# Mutating a nanobody against an HMA domain-containing protein

The nanobody covered a stretch of strand on its target, along with the neighbouring loops and part of a helix. This surface offered exposed backbone groups for hydrogen bonding, a hydrophobic patch and a few charged side chains. The target was an HMA domain-containing protein from the Bacteroidota/Chlorobiota group, possibly a single domain of it.

Target sequence: MDVLVFKTNVKSKNALRDIQLQLSQIPDILKWNLDLADCDKVLRIETISLSAQKIIDILHTLGFQCEEL

Starting nanobody: QVQLQESGGGLEQAGDSLRLSCAASGLISGNTLFGWFRQAPGKEREFVAYISVGTGKTYYTNSVKGRFTISRDNAKNTVYLQMNSLKPEDTAVYYCARIDRSPVEGGRELYTYWGQGTQVTVSS

All structures and binding changes were computed predictions, and none was checked by experiment. Residues are numbered sequentially along each chain, with no antibody numbering scheme.

At the start, the binder's CDR3 made most of the contacts, reaching target Lys13 and Gln20 on the helix and the segment from Pro27 to Leu34. From CDR2, Tyr50, Lys57 and Tyr59 together covered target Pro27, Asp28, Leu30 and Ile48.

## Trial 1: R108I

R108I, in CDR3, was predicted to be very harmful. Binder Arg108 had hydrogen-bonded to the backbone of target Ile29, rested against Lys31 and Trp32, and paired its own backbone with that of Trp32. With isoleucine, no reliable binding pose emerged. Its branched hydrocarbon side chain cannot donate a hydrogen bond, which may explain the loss.

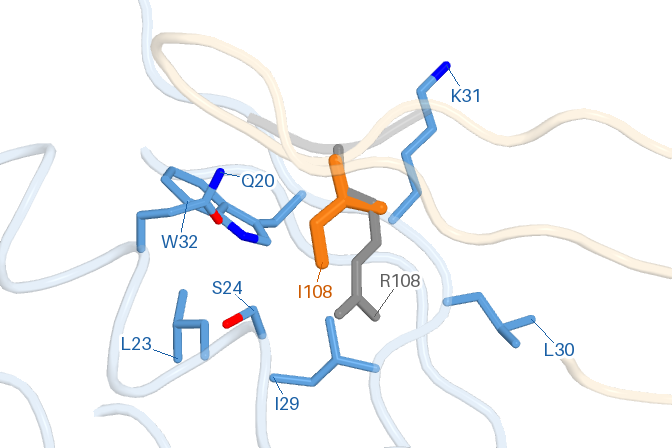
R108I with the old side chain in gray, the new one in orange and target residues, including Ile29, Lys31 and Trp32, in blue. Throughout, dashed lines are the polar contacts of just the one model drawn; some don't hold up in repeat predictions, and the text doesn't count them.

## Trial 2: V104N

Predicted affinity was far lower with V104N than for the starting design. Val104, in CDR3, had bonded to target Gln20 through its backbone, and the variant could not be placed with confidence. Asparagine has the same backbone groups, so that contact did not explain the result. Valine may have helped shape the loop.

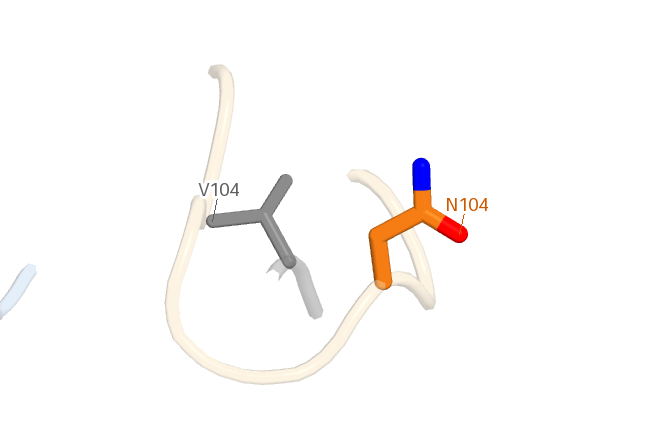
V104N laid onto the earlier design's pose, with no target residue close enough to draw.

## Trial 3: R101Y

R101Y was predicted to be strongly deleterious. In CDR3, Arg101 had lain against target Leu30 while hydrogen-bonding to the backbone of Pro27 and Ile29. The tyrosine variant had no dependable pose. A flexible arginine can reach several carbonyls at once, which a rigid ring with one hydroxyl probably could not.

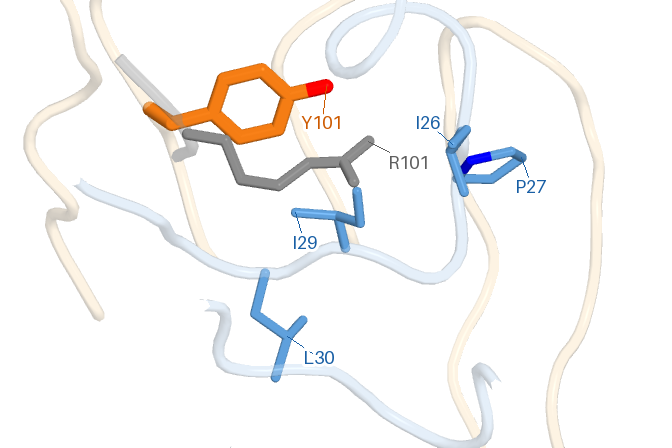
R101Y overlaid on the earlier pose, beside target Ile26, Pro27, Ile29 and Leu30.

## Trial 4: I99F

I99F, early in CDR3, was predicted to be beneficial and was carried forward. Ile99 had made no consistent contact, whereas Phe99 reached target Met1 and Leu30. The larger ring plausibly filled space over this hydrophobic patch.

Elsewhere, binder Phe37 gained contact with target Met1, and binder Tyr50 with target Pro27 and Asp28. The binder's Lys57 lost its salt bridge to Asp28, and its Tyr59 left target Ile48.

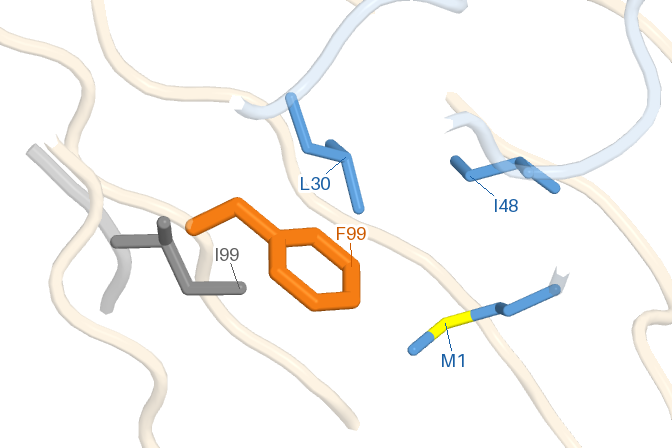
I99F with target Met1, Leu30 and Ile48.

## Trial 5: L110Y

Against the I99F design, now the best design so far, L110Y lowered predicted affinity sharply. Leu110, in CDR3, had nestled against target Leu30 and Lys31 on the strand. Tyrosine left the binding mode uncertain, suggesting that a long, flat ring fitted poorly where a compact aliphatic group had been.

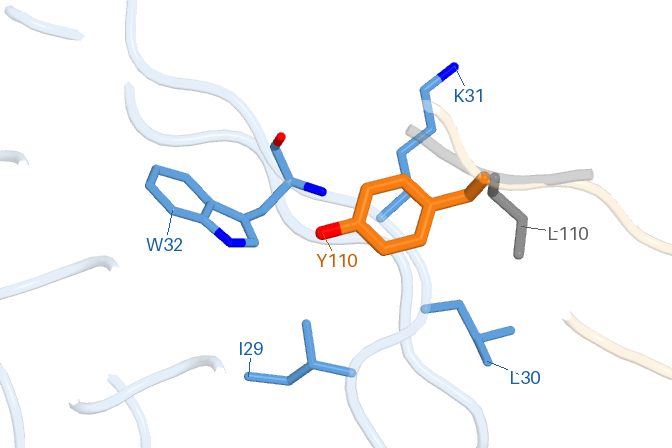
L110Y placed on the earlier pose, near target Ile29, Leu30, Lys31 and Trp32.

## Trial 6: R108E

R108E was predicted to be harmful. Binder Glu108 kept the backbone pairing and packing with target Trp32, but lost arginine's hydrogen bond to Ile29 and its contacts with Leu30 and Lys31. Binder Arg101 gained a bond to the backbone of target Ile26, while binder Tyr50 and Phe99 each lost some packing. A charged carboxylate cannot donate to a backbone carbonyl, so glutamate may have shared isoleucine's shortcoming.

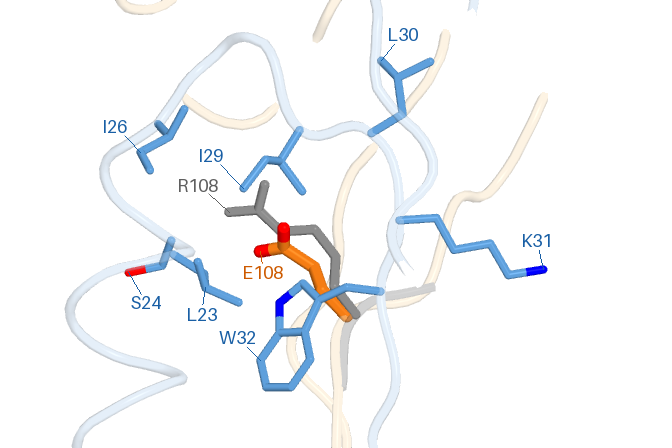
R108E among target residues including Ile29, Leu30, Lys31 and Trp32.

## Trial 7: G106F

With G106F, in CDR3, predicted affinity was lower. Gly106 had formed a backbone-to-backbone hydrogen bond with target Leu34, and phenylalanine exchanged it for packing against Lys13 and Leu16 on the helix. Distant contacts shifted too: binder Lys57 and Tyr59 bonded to target Asp28, while framework Phe37 and Phe47 left target Met1 and Ile48. The ring may have found room only by disturbing the loop and the binder's seating.

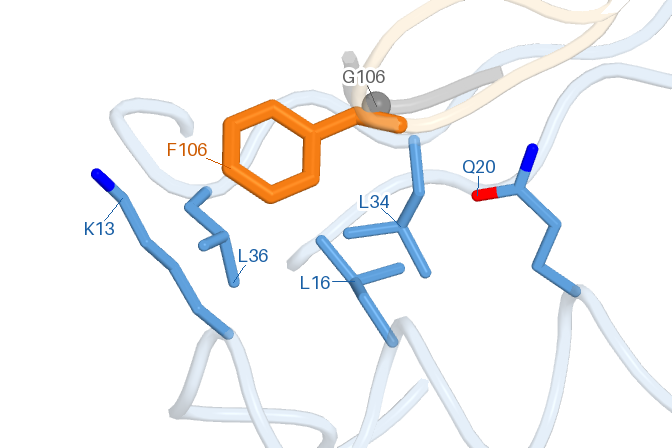
G106F with target Lys13, Leu16, Gln20, Leu34 and Leu36.

## Trial 8: K57R

The CDR2 mutation K57R was predicted to be deleterious. Lysine and arginine both leaned on target Pro27 and both carry a positive charge. No other contact changed, so the contacts offered no explanation.

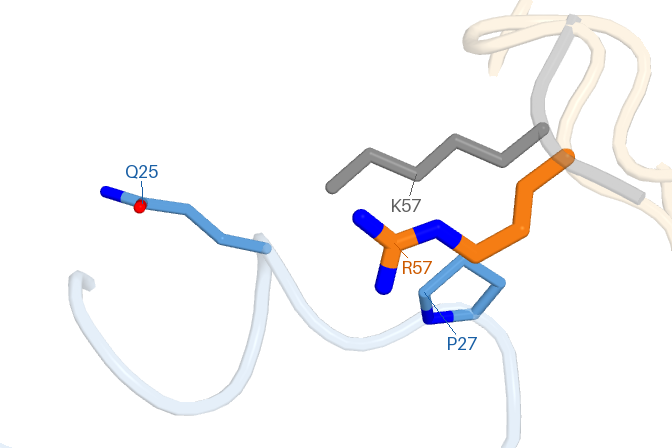
K57R beside target Gln25 and Pro27.

## Trial 9: P103N

P103N was predicted to be neutral and was not kept. Pro103, in CDR3, had only grazed target Gln20, and asparagine brushed Gln20 and Ser24. Neither side chain seemed to contribute much to the interface.

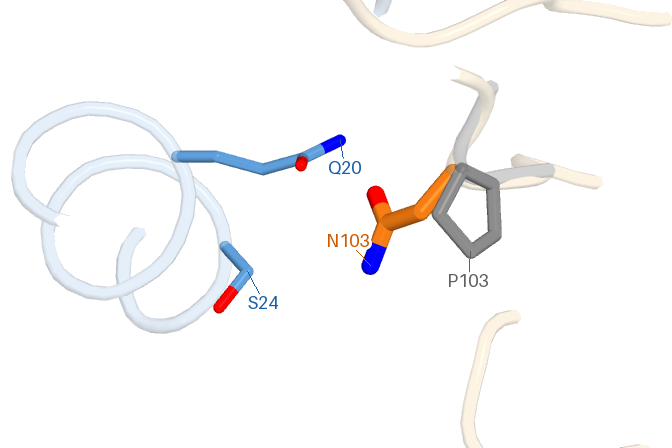
P103N near target Gln20 and Ser24.

## Trial 10: E105Q

Predicted affinity fell with E105Q. Glu105, in CDR3, had formed a salt bridge with target Lys13, which glutamine scarcely reached. Since the two side chains are nearly the same size, the missing charge was the likely cause. Binder Lys57 and Tyr59 also regained contacts with target Asp28, while binder Phe37 and Tyr50 lost packing.

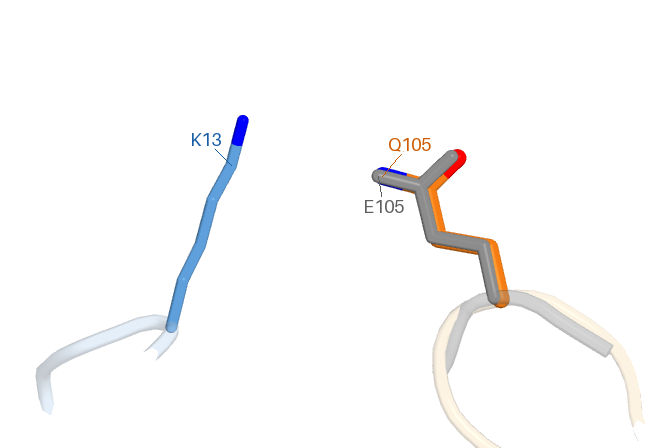
E105Q with target Lys13.

## Trial 11: G107N

G107N was predicted to be highly deleterious. The backbone of Gly107, in CDR3, had hydrogen-bonded to target Gln20, and the variant gave no trustworthy pose. Glycine permits close approaches and unusual backbone angles, either of which this loop may have needed.

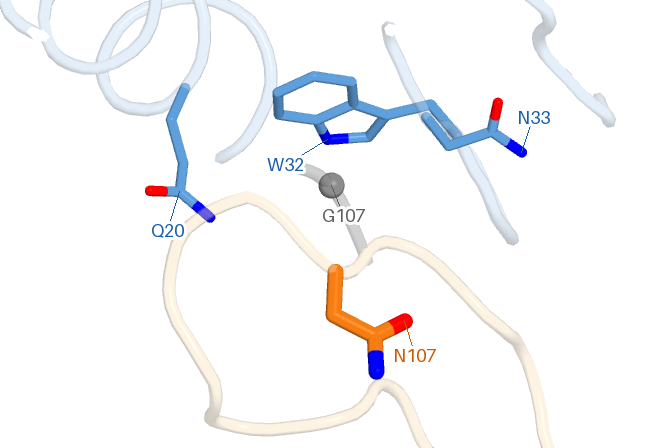
G107N laid onto the earlier pose, with target Gln20, Trp32 and Asn33.

## Trial 12: F99Y

Predicted affinity was much lower with F99Y. Binder Phe99 had sat against target Met1 and Leu30, and adding just a hydroxyl left no convincing complex. That group may have been crowded, or buried among hydrophobic side chains without a hydrogen-bonding partner.

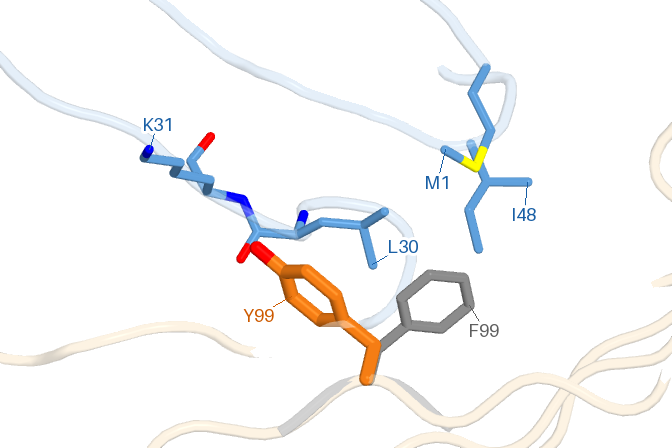
F99Y overlaid on the earlier pose, near target Met1, Leu30, Lys31 and Ile48.

## Trial 13: L110W

L110W was predicted to be severely harmful. Binder Leu110 had fitted against target Leu30 and Lys31, but the tryptophan variant could not be positioned reliably. Together with L110Y, this suggested that the site had little room for a large aromatic ring.

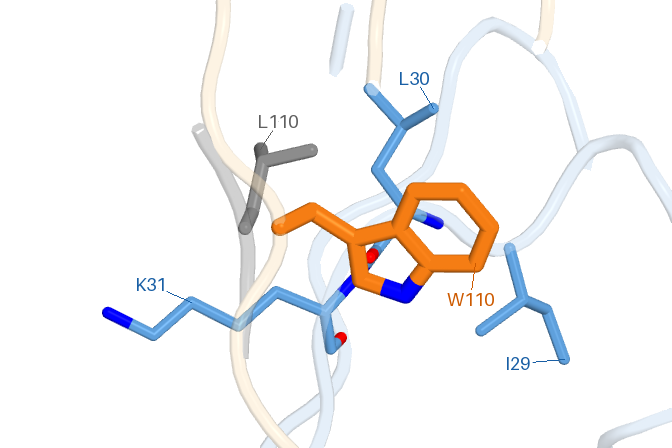
L110W placed on the earlier pose, beside target Ile29, Leu30 and Lys31.

## Trial 14: K57Y

K57Y was predicted to be helpful, and it joined I99F in the best design so far. Binder Tyr57 lay against target Pro27, as lysine had, so the contacts alone did not account for the gain. Aromatic rings often stack well on proline, and tyrosine may have offered a better surface than either lysine or arginine.

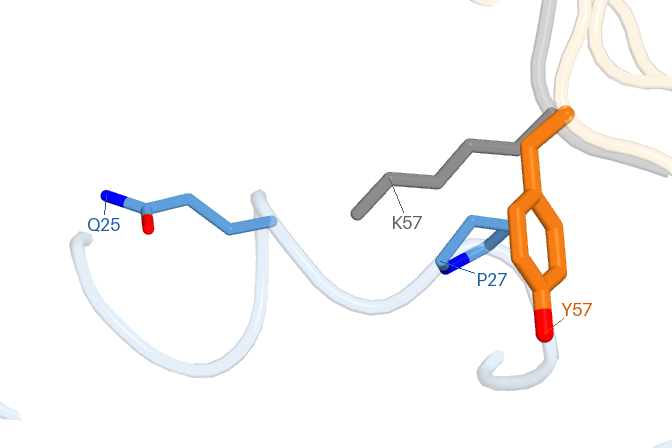
K57Y beside target Gln25 and Pro27.

## Trial 15: G106T

Added to the I99F and K57Y design, G106T lowered predicted affinity. Binder Thr106 kept the backbone bond to target Leu34 and added contact with Leu16. Losing that bond therefore could not explain both this result and G106F. More plausibly, the loop favored glycine's small size or conformational freedom.

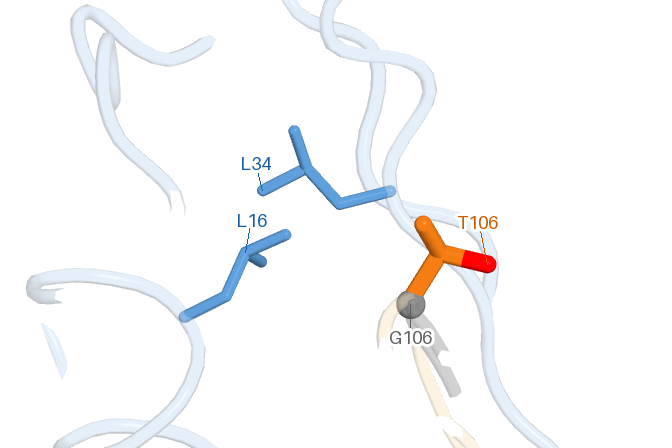
G106T with target Leu16 and Leu34.

## Trial 16: R108Q

Predicted affinity was higher with R108Q, and the mutation was kept. Binder Gln108 preserved the bond to the backbone of target Ile29, added one to that of Leu30, and retained the pairing and packing with Trp32. Contact with target Lys31 disappeared, as did the bond from binder Arg101 to target Ile29.

Arginine and glutamine have side-chain hydrogen-bond donors, which isoleucine and glutamate lack. The pattern suggested that donating to the target's backbone mattered more here than positive charge.

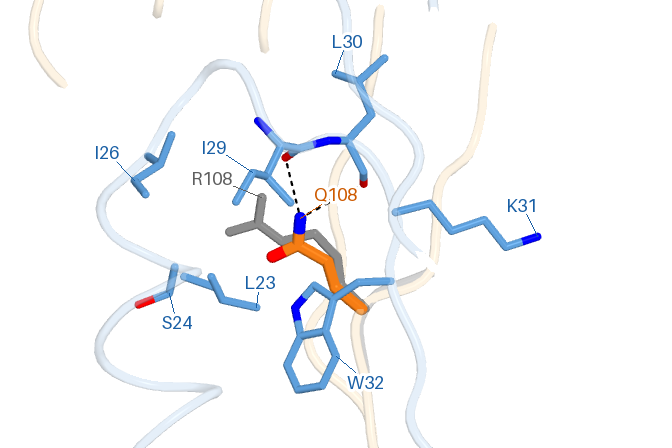
R108Q among target residues including Ile29, Leu30, Lys31 and Trp32.

## Trial 17: G107F

G107F was predicted to be very harmful to the best design so far. Binder Phe107 touched target Asn33 but lost glycine's backbone bond to Gln20. Binder Gln108 gained contact with target Lys31, while the salt bridge from binder Glu105 to target Lys13 broke. As with asparagine, a side chain here probably displaced the loop.

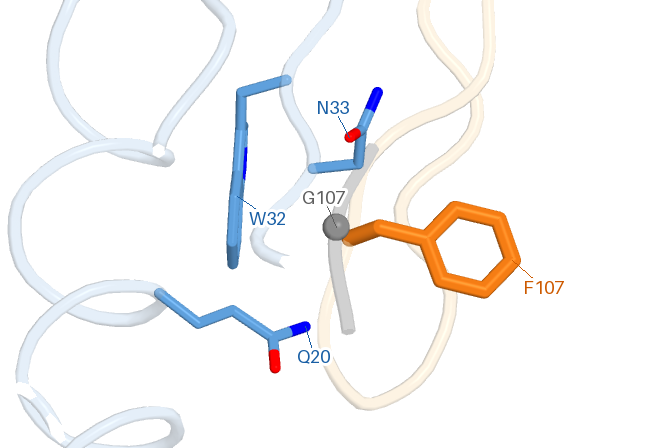
G107F with target Gln20, Trp32 and Asn33.

## The design with K57Y, I99F and R108Q

The best design overall carried K57Y, I99F and R108Q, and its predicted binding was far better than that of the start.

Final sequence: QVQLQESGGGLEQAGDSLRLSCAASGLISGNTLFGWFRQAPGKEREFVAYISVGTGYTYYTNSVKGRFTISRDNAKNTVYLQMNSLKPEDTAVYYCARFDRSPVEGGQELYTYWGQGTQVTVSS

Its interface was modelled with confidence. Binder Leu33, Tyr50 and Ser52 gathered around target Pro27, framework Phe37 and Phe47 met target Met1 and Ile48, and binder Glu109 formed a salt bridge with target Lys31. Binder Phe99 remained against target Leu30, though its contact with Met1 and that of binder Tyr57 with Pro27 were not among the main contacts in this model.

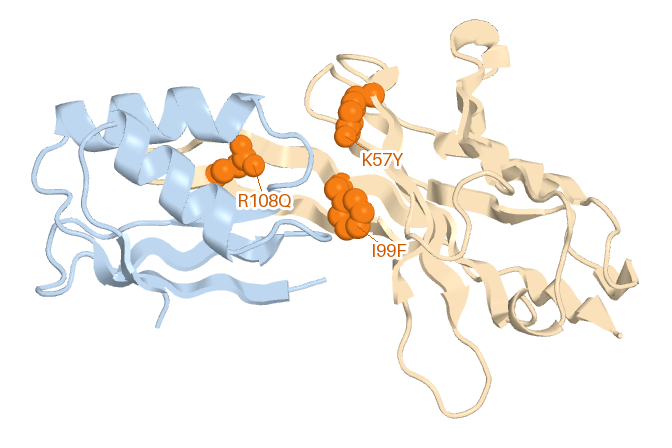
The whole final complex, with the target in pale blue, the binder in pale orange and the side chains changed by K57Y, I99F and R108Q as orange spheres.

## What this target wants from a binder

The predictions favored a CDR3 that hydrogen-bonded to the target's exposed backbone between Pro27 and Leu34. On the binder, that meant arginine at 101 and a side-chain donor at 108, where glutamine did best. Toward the helix, they favored binder Val104, Gly106 and Gly107, which bonded through their backbones, and a negative charge at 105 facing target Lys13.

Around target Leu30, the preference was for hydrophobic side chains of suitable size, with phenylalanine at binder position 99 and leucine at 110. Tyrosine was the best residue tried at 57, near target Pro27, and position 103 tolerated asparagine.

On the binder, the predictions argued against replacing either glycine, putting large aromatics at 110, using tyrosine at 99 or 101, and removing the donor at 108 or the charge at 105. They also disfavored asparagine at 104 and arginine at 57.